# Designing an antibody Fv against SpoVG

The target is the putative septation protein SpoVG from Oscillospiraceae, possibly a single domain of it. The site spans its N-terminal strand, neighbouring strands and loops, one face of a helix and the C-terminal tail.

Target sequence: MEITDIKVKPLQGYPRLKAIVSITLDDQLIINDIRLIETGNKTVIDFPKDTFARIHNKESFVPVPELRKTLEATAVRAYQESIGGQKNV

Starting Fv: VH: QVQLVQSGGGLVQPGGSLRVSCAASGFHSDYRPLDWVRQAPGKGFEWVGRSRTRTSDFTTEYAASVRGRFTISRHTSEDLLYLELNTVKTEDTAVYFCARFVRQGPPPPFGDDDNNIWGQGTMVTVSS VL: DIQMTQSPSSVSASVGDRVIITCRASQGISSYLAWYQQKPGRAPRLLIYDASKLQSGVPSRFSGRGSGTEFTLTINSLQPEDFATYYCQQLSSTPFTFGGGTKVEIK

Backbone model:
């Protein structure tokens, strides 16, 4: 599974919410409104929930651990680039 | 503002080598596939090859007509896409374009509008 | 490889005419087809993506239809700025092949 696009909207004025992220997978699936959240000493992604999932405390998206790690690393890198960070190899 | 700006090109002898460059700006280019396309004078288009994204380690694909002779690569810290033309033939004479092809599906709620973007083109002439 | 057959190779038309350009794929490409306009010395301009979706900023006189193997680009009421060469491209699988082009000429 390949990330084929990422877009980041940095946010200000929120203590933990750093950005809204959109990720495209294999040019076939776009996941909008992913939240980039800084919690303690780590940064994680939080996937959007539909109304049913939110009300019933369930998840709408459940990536396997390796994919979640890749998505989080990608979102963090793209966020740092968007706020003027240097691009590393 | 999203753009692809090309440089390089020019005259090269048959059997020689040349590099064409494409600078990306305005988007996270490491996570977009980028392609090379060529157009011989007075002719249509031929897809040359593709660089996939960072999560595939920028794996590449080539048209049969150039496989083994051309190399696509990236300089990620500079947002550059390269095409190295090696062992060139007169048939390789063309305008070379880099492109970001349009993404399928609706545009995202923010960022660029996912337009198909082409570089301005770079002429490569293979002549004795 | 998927062959793209585009017809006609050229058309002579007057301002106000309706022009229809056809592309046929050698195998199914779903709706993964783009239409481009190219003027001499310029990079191509995207008109239609996903077979039928109009690109932002493209006049509504351009429309696309089709799926599978048969696709058409229609220019309703041809304008002076529409005299150009038009190409289809399949985006289903590499190599991302193009049609041979259709030159739309004034007459």
């Amino acid at each position: 599974m390949e990330i084929t696009d990422i877009k980041v909207k940095p946010l200000q004025g929120y203590p933990r919410l750093k950005a809204i992220v959109s990720i495209t997978l294999d040019d076939q699936l776009i996941i909008n409104d992913i939240r980039l959240i800084e919690t303690g000493n780590k940064t994680v992604i939080d996937f959007p929930k539909d109304t049913f999932a939110r009300i019933h405390n369930k998840e709408s998206f459940v990536p396997v651990p390796e994919l979640r790690k890749t998505l989080e690393a990608t979102a963090v890198r793209a966020y740092q680039e968007s706020i003027g960070g240097q691009k590393n190899v | 503002q999203v753009q692809l700006v090309q440089s390089g090109g020019g005259l090269v002898q048959p059997g020689g080598s040349l590099r064409v460059s494409c600078a990306a700006s305005g988007f996270h280019s490491d996570y977009r596939p980028l392609d090379w396309v060529r157009q011989a004078p007075g002719k249509g288009f031929e897809w040359v090859g593709r660089s996939r994204t960072r999560t595939s380690d920028f794996t590449t694909e080539y048209a049969a007509s150039v496989r083994g002779r051309f190399t696509i690569s990236r300089h990620t810290s500079e947002d550059l896409l390269y095409l190295e033309l090696n062992t060139v033939k007169t048939e390789d004479t063309a305008v070379y374009f880099c492109a970001r092809f349009v993404r399928q599906g609706p545009p995202p709620p923010f960022g660029d509008d996912d337009n198909n973007i082409w570089g301005q083109g770079t002429m490569v002439t293979v002549s004795s | 490889d998927i062959q793209m057959t585009q017809s006609p190779s050229s058309v002579s038309a007057s301002v106000g005419d309706r022009v229809i350009i056809t592309c046929r794929a050698s195998q199914g490409i779903s709706s993964y087809l783009a239409w481009y306009q190219q003027k001499p010395g310029r990079a191509p301009r995207l008109l239609i993506y996903d077979a039928s979706k109009l690109q932002s900023g493209v006049p509504s006189r351009f429309s696309g239809r089709g799926s599978g193997t048969e696709f058409t680009l229609t220019i309703n009421s041809l304008q002076p700025e529409d005299f150009a060469t038009y190409y289809c491209q399949q985006l289903s699988s590499t190599p991302f092949t193009f049609g041979g082009g259709t030159k739309v000429e004034i007459k």

All structures and outcomes here are computed rather than measured, with each effect reflecting how a structure prediction rates the interface. Binder residues carry H: for the heavy chain or L: for the light chain, and target residues have no prefix. Numbering is sequential along each chain and follows no antibody scheme.

## Design 1

What happens on mutating H:tyrosine 31 to serine in CDR-H1?

Prediction: The design ranks about the same, and the starting sequence stays. H:Tyr31 lies against Ile3, Ile6, Thr74 and Arg77 and hydrogen-bonds to Arg77. Serine retains only Ile6 among these, but the backbone pairing with Asp5 survives, suggesting that the aromatic ring is dispensable.

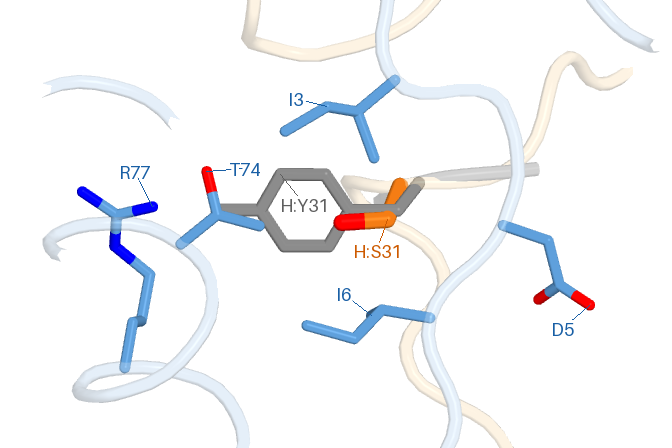
H:tyrosine 31 (gray) to serine (orange), with target Ile3, Asp5, Ile6, Thr74 and Arg77 in blue. Only one of the repeated predictions is pictured each time, with dashes for its possible hydrogen bonds; only those that persist from model to model count as bonds in the text.

## Design 2

How does H:threonine 53 to proline in CDR-H2 fare?

Prediction: It ranks far worse and is dropped. H:Thr53 hydrogen-bonds to Glu2 through both backbone and side chain, and also to the Ile3 backbone. The variant cannot be placed reliably, plausibly because proline has neither an amide hydrogen nor a hydroxyl.

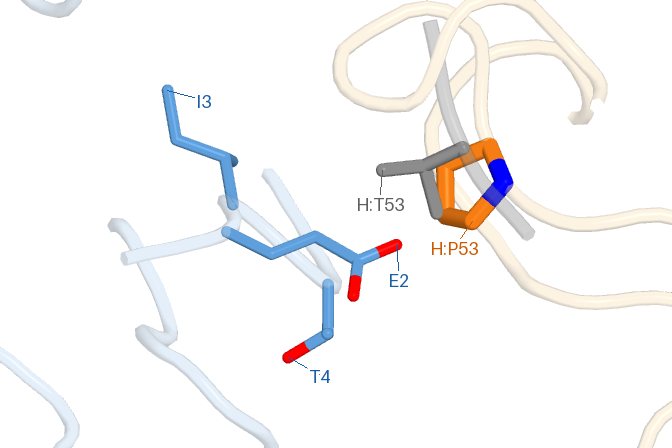
H:threonine 53 to proline, beside target Glu2, Ile3 and Thr4.

## Design 3

What follows from H:arginine 32 to lysine and H:proline 33 to glutamate in CDR-H1, plus H:glutamine 104 to tyrosine in CDR-H3?

Prediction: Binding is predicted to be far worse, so none is kept. Originally H:Arg32 forms a salt bridge with Asp5, H:Pro33 rests on Thr4, and H:Gln104 grazes Asp27 and Ile30. No trustworthy complex emerges afterwards. Glutamate may be repelled by this acidic stretch, but its effect is not isolated.

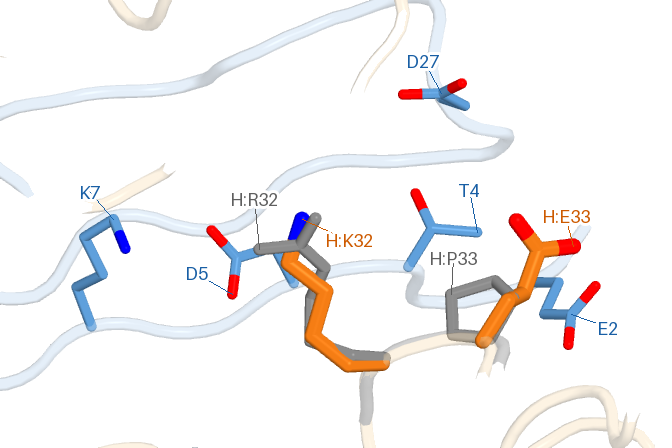
H:arginine 32 to lysine and H:proline 33 to glutamate, near target Glu2, Thr4 and Asp5.

## Design 4

Where does H:glycine 111 to aspartate in CDR-H3 rank?

Prediction: It comes out roughly level with the start and is not retained. Glycine only brushes Lys7, whereas aspartate forms a salt bridge with it. However, H:Asp112 loses its own bridge to Lys7, so one ion pair probably just replaces another.

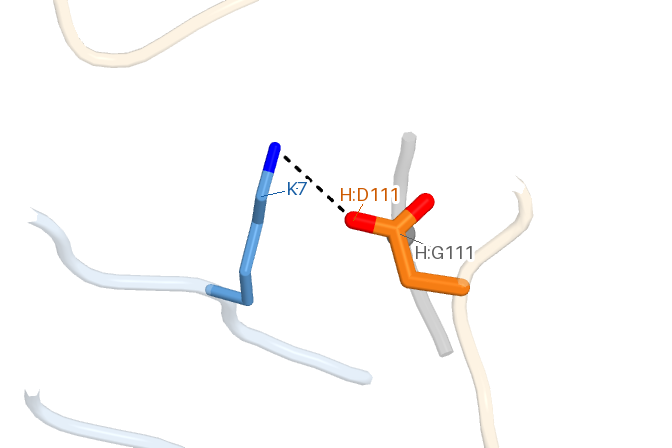
H:glycine 111 to aspartate, next to target Lys7.

## Design 5

What is the effect of H:glutamine 104 to arginine in CDR-H3?

Prediction: This ranks better and becomes the best design so far. Glutamine hardly reaches Asp27 and Ile30, and arginine finds no lasting partner, so direct contacts do not explain the gain. The neighbouring H:Arg103 gains a backbone hydrogen bond to Asp27, while H:Asp30 loses its bridge to Lys87 and H:Tyr31 its bond to Arg77. Extra positive charge near Asp27 may help.

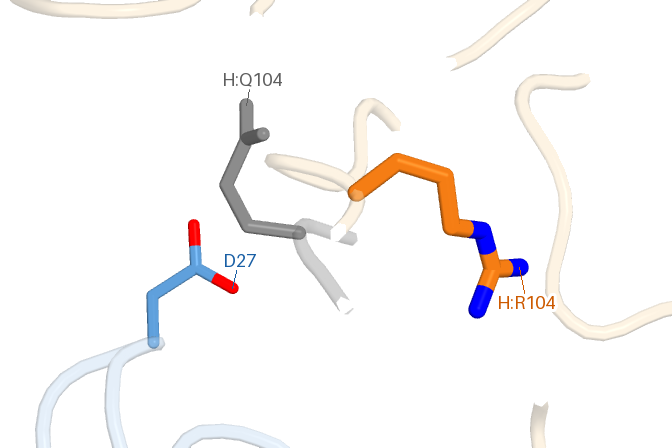
H:glutamine 104 to arginine, with target Asp27.

## Design 6

How do H:histidine 28 to phenylalanine and H:proline 33 to arginine in CDR-H1 combine with H:arginine 52 to lysine in CDR-H2?

Prediction: The design is predicted to bind better, and all three mutations carry forward. H:Phe28 gives up histidine's hydrogen bonds to Glu81 and Ser82, keeps Ile6 and Ala78, and adds Val8, a nonpolar patch suited to its ring. H:Arg33 still touches Thr4 and takes over the Glu2 salt bridge from H:Arg52, whose replacement merely rests against Glu2. The credit cannot be divided among them.

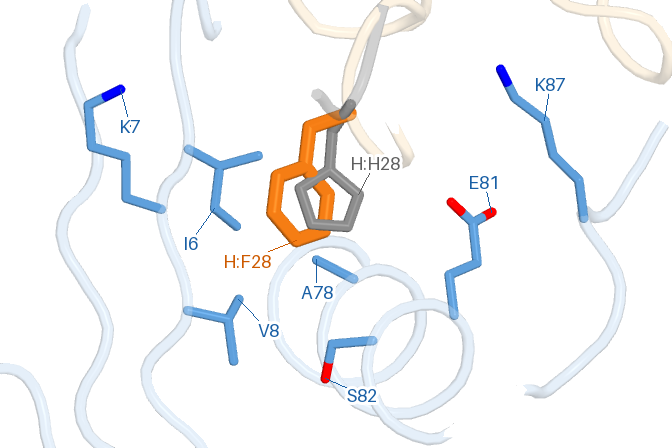
H:histidine 28 to phenylalanine, among target Ile6, Val8, Ala78, Glu81 and Ser82.

## Design 7

What about H:threonine 53 to leucine and H:serine 56 to aspartate in CDR-H2, with H:arginine 103 to lysine in CDR-H3?

Prediction: The set ranks far worse than design 6 and is discarded. Beforehand, H:Thr53 and H:Ser56 hydrogen-bond to Glu2, and the H:Arg103 backbone to Asp27. The new arrangement is too uncertain to read. Removing hydroxyls and putting a negative charge beside Glu2 could both contribute.

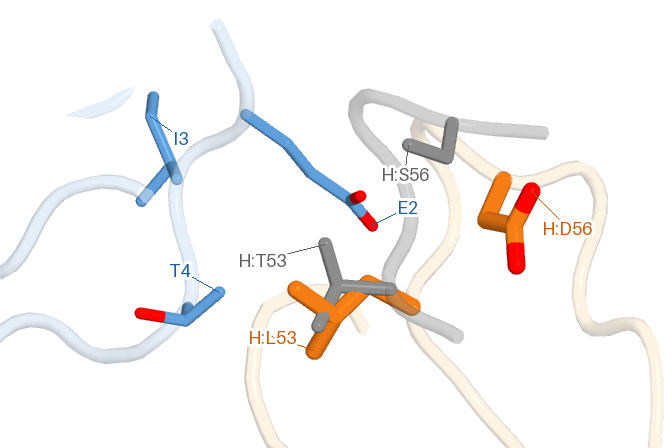
H:threonine 53 to leucine and H:serine 56 to aspartate, by target Glu2, Ile3 and Thr4.

## Design 8

How does H:phenylalanine 28 to methionine in CDR-H1 compare with the best design so far?

Prediction: It ranks worse, so phenylalanine stays. Methionine keeps Ile6 and Ala78 but trades Val8 for Arg77. Nearby, H:Tyr31 loses its Ile6 contact and its bond to Arg77. A flat, rigid ring seems to fit this patch better than a flexible chain.

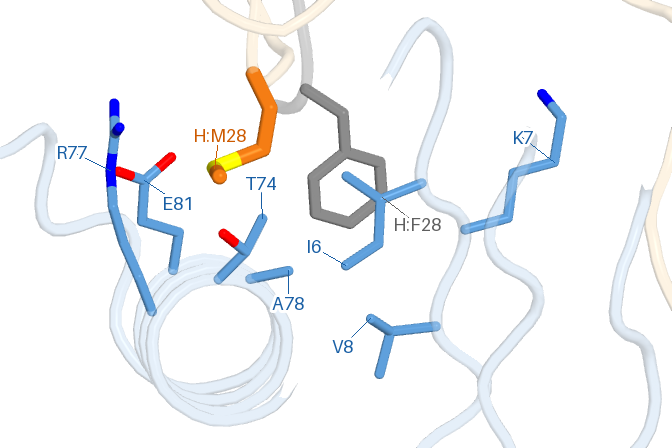
H:phenylalanine 28 to methionine, with target Ile6, Val8, Arg77 and Ala78.

## Design 9

What does H:phenylalanine 27 to tyrosine in CDR-H1 do?

Prediction: Modelled binding is worse, and the mutation is left behind. Phenylalanine skims Glu81 and Ser82, while tyrosine makes no consistent contact. The framework residue H:Thr76 loses its backbone hydrogen bond to Lys87. The added hydroxyl may shift the loop, though the contacts leave the cause unclear.

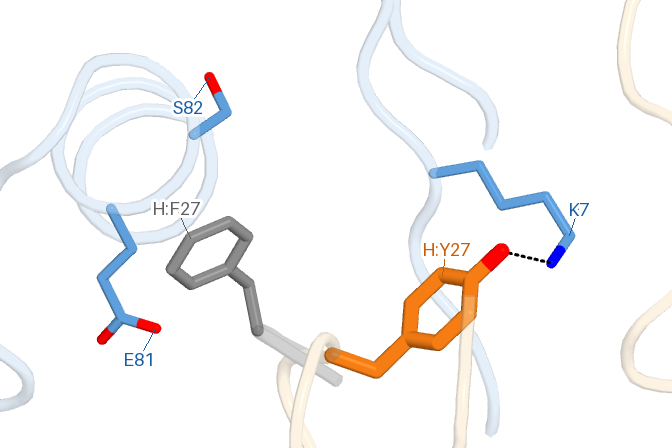
H:phenylalanine 27 to tyrosine, with target Lys7, Glu81 and Ser82.

## Design 10

What results from H:aspartate 30 to alanine and H:arginine 33 to alanine in CDR-H1, plus H:valine 102 to aspartate in CDR-H3?

Prediction: The ranking is far worse, and design 6 stands. The alanines remove the side chains bridging to Lys87 and Glu2, and aspartate puts an acid where valine lightly touches Asp27. Lost attraction and new repulsion are plausible causes, but there is no dependable structure to tell them apart.

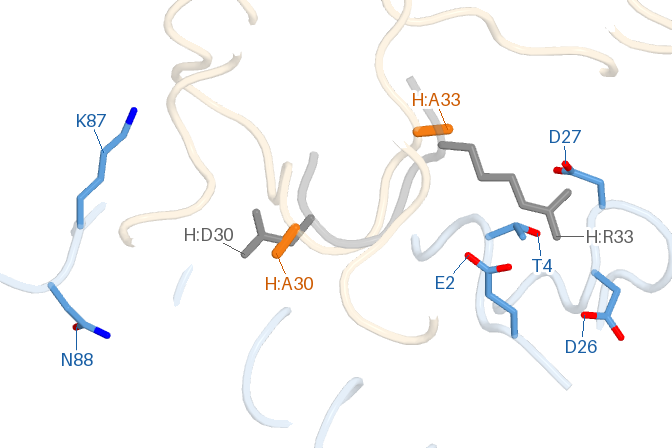
H:arginine 33 to alanine and H:aspartate 30 to alanine, with target Glu2, Thr4 and Lys87.

## Design 11

How does the pairing of H:tyrosine 31 to leucine in CDR-H1 and H:arginine 100 to threonine in CDR-H3 perform?

Prediction: It ranks better and takes over as the best design so far. Leucine loses the hydrogen bond to Arg77 but preserves the packing with Ile3, Ile6 and Thr74 and the backbone pairing with Asp5. H:Thr100 gives up arginine's salt bridge to Asp5, while H:Arg32 now nestles against that residue. Leucine may suit the largely nonpolar surface, but either mutation could account for the gain.

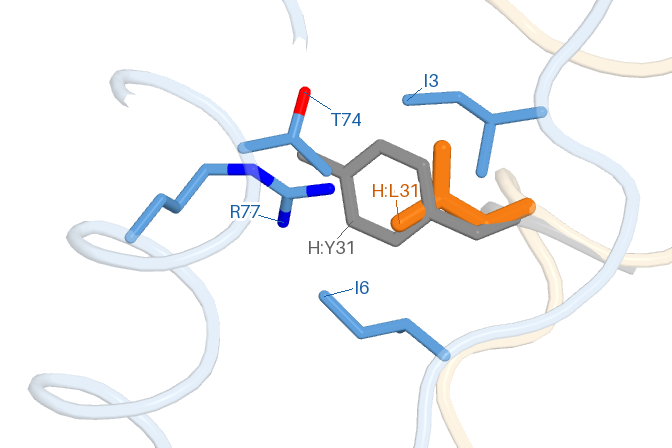
H:tyrosine 31 to leucine, amid target Ile3, Ile6, Thr74 and Arg77.

## Design 12

What comes of H:leucine 31 to methionine and H:arginine 32 to tryptophan in CDR-H1, with H:threonine 53 to leucine in CDR-H2?

Prediction: This design is predicted to bind far worse and is set aside. Its placement on the target is unresolved. Methionine might still cover Ile3 and Ile6, but tryptophan cannot reproduce the Asp5 salt bridge, nor leucine the hydroxyl bond to Glu2. Either loss could matter.

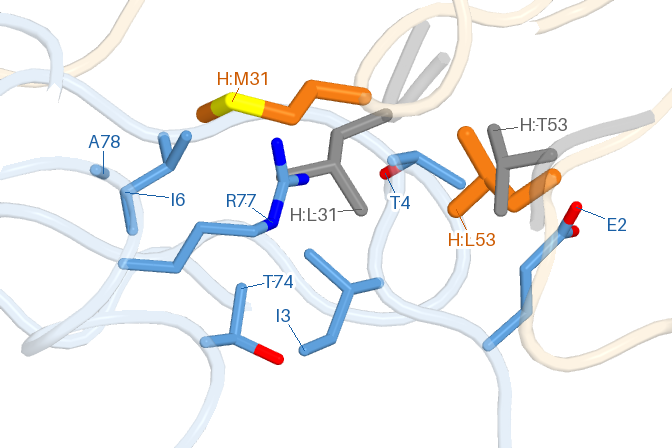
H:leucine 31 to methionine and H:threonine 53 to leucine, overlaid on the earlier pose by target Glu2, Ile3, Ile6 and Thr74.

## Design 13

Where do H:arginine 33 to serine, H:threonine 55 to asparagine and H:proline 109 to isoleucine, one in each heavy-chain CDR, leave the design?

Prediction: It ranks far worse than design 11, which stays. H:Arg33 pairs with Glu2, H:Thr55 touches Ile3 and bonds to its backbone, and H:Pro109 leans on Lys9. The variant has no convincing binding mode. A looser hold on the target's N-terminus is one possible reason.

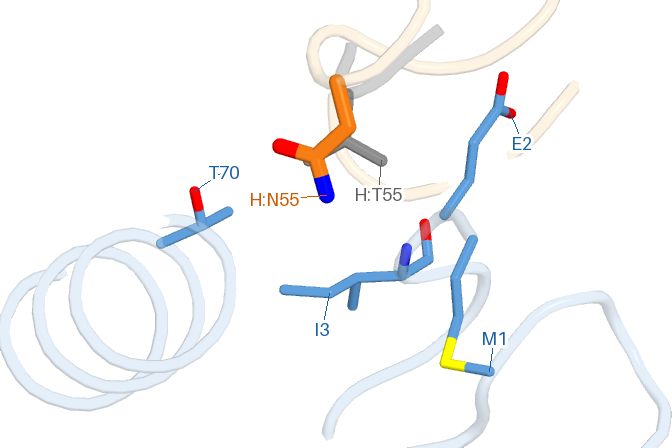
H:threonine 55 to asparagine, near target Met1, Glu2, Ile3 and Thr70.

## Design 14

What changes with H:aspartate 114 to methionine in CDR-H3?

Prediction: Expected binding is worse, so aspartate remains. Methionine still touches Lys7 but cannot form aspartate's salt bridge with it. That bridge apparently outweighs any repulsion between H:Asp114 and nearby Asp5.

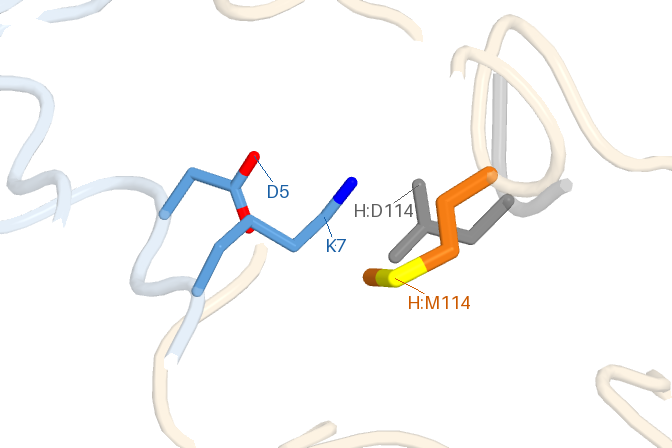
H:aspartate 114 to methionine, beside target Asp5 and Lys7.

## Design 15

How does H:threonine 55 to tyrosine in CDR-H2 fare alongside H:glycine 105 to tyrosine and H:phenylalanine 110 to tryptophan in CDR-H3?

Prediction: Together they rank far worse and are not adopted. H:Thr55 holds Ile3, H:Gly105 just reaches Ile30, and H:Phe110 sits against Lys7, Val8, Lys9 and Ser22. Every replacement is bulkier, so crowding is plausible, although the model settles on no clear complex.

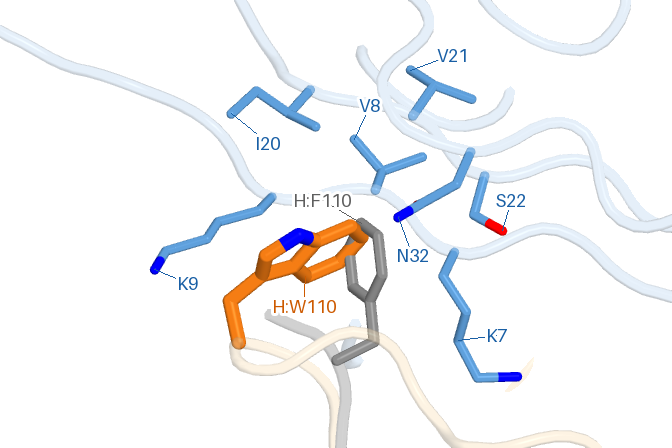
H:phenylalanine 110 to tryptophan, overlaid on the earlier pose by target Lys7, Val8, Lys9 and Ser22.

## What the target wants

Design 11 is the overall best, ranking far better than the start with a confidently predicted interface. It carries H:Phe28, H:Leu31, H:Arg33, H:Lys52, H:Thr100 and H:Arg104, and its light chain is unchanged.

Final Fv: VH: QVQLVQSGGGLVQPGGSLRVSCAASGFFSDLRRLDWVRQAPGKGFEWVGRSKTRTSDFTTEYAASVRGRFTISRHTSEDLLYLELNTVKTEDTAVYFCATFVRRGPPPPFGDDDNNIWGQGTMVTVSS VL: DIQMTQSPSSVSASVGDRVIITCRASQGISSYLAWYQQKPGRAPRLLIYDASKLQSGVPSRFSGRGSGTEFTLTINSLQPEDFATYYCQQLSSTPFTFGGGTKVEIK

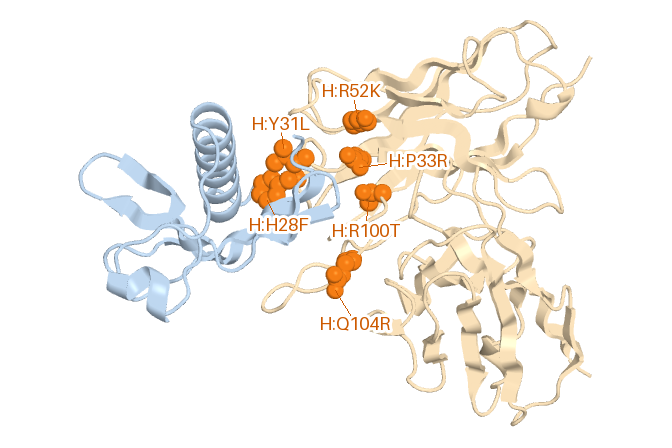
The final complex, with the target pale blue, the binder pale orange and side chains that differ from the start as orange spheres.

The predictions favor an interface carried by the heavy chain. They prefer an aromatic ring at H:28 against Ile6 and Ala78, while H:31 accepts varied side chains as its backbone pairs with Asp5. Around Glu2 and Ile3, the best design keeps small hydroxyl residues at H:53, H:55 and H:56. It also matches charges, setting H:Arg33 against Glu2, H:Arg32 against Asp5 and H:Asp114 against Lys7, while H:Phe110 covers the strand from Lys7 to Lys9.

Single mutations argue against proline at H:53, tyrosine at H:27 and methionine at H:28 or H:114, and another acid beside Lys7 brings no predicted gain. Combined mutations suggest, less certainly, avoiding acids near Glu2 or Asp27, loss of the arginines at H:32 and H:33, and extra bulk at H:53, H:55, H:105 or H:110.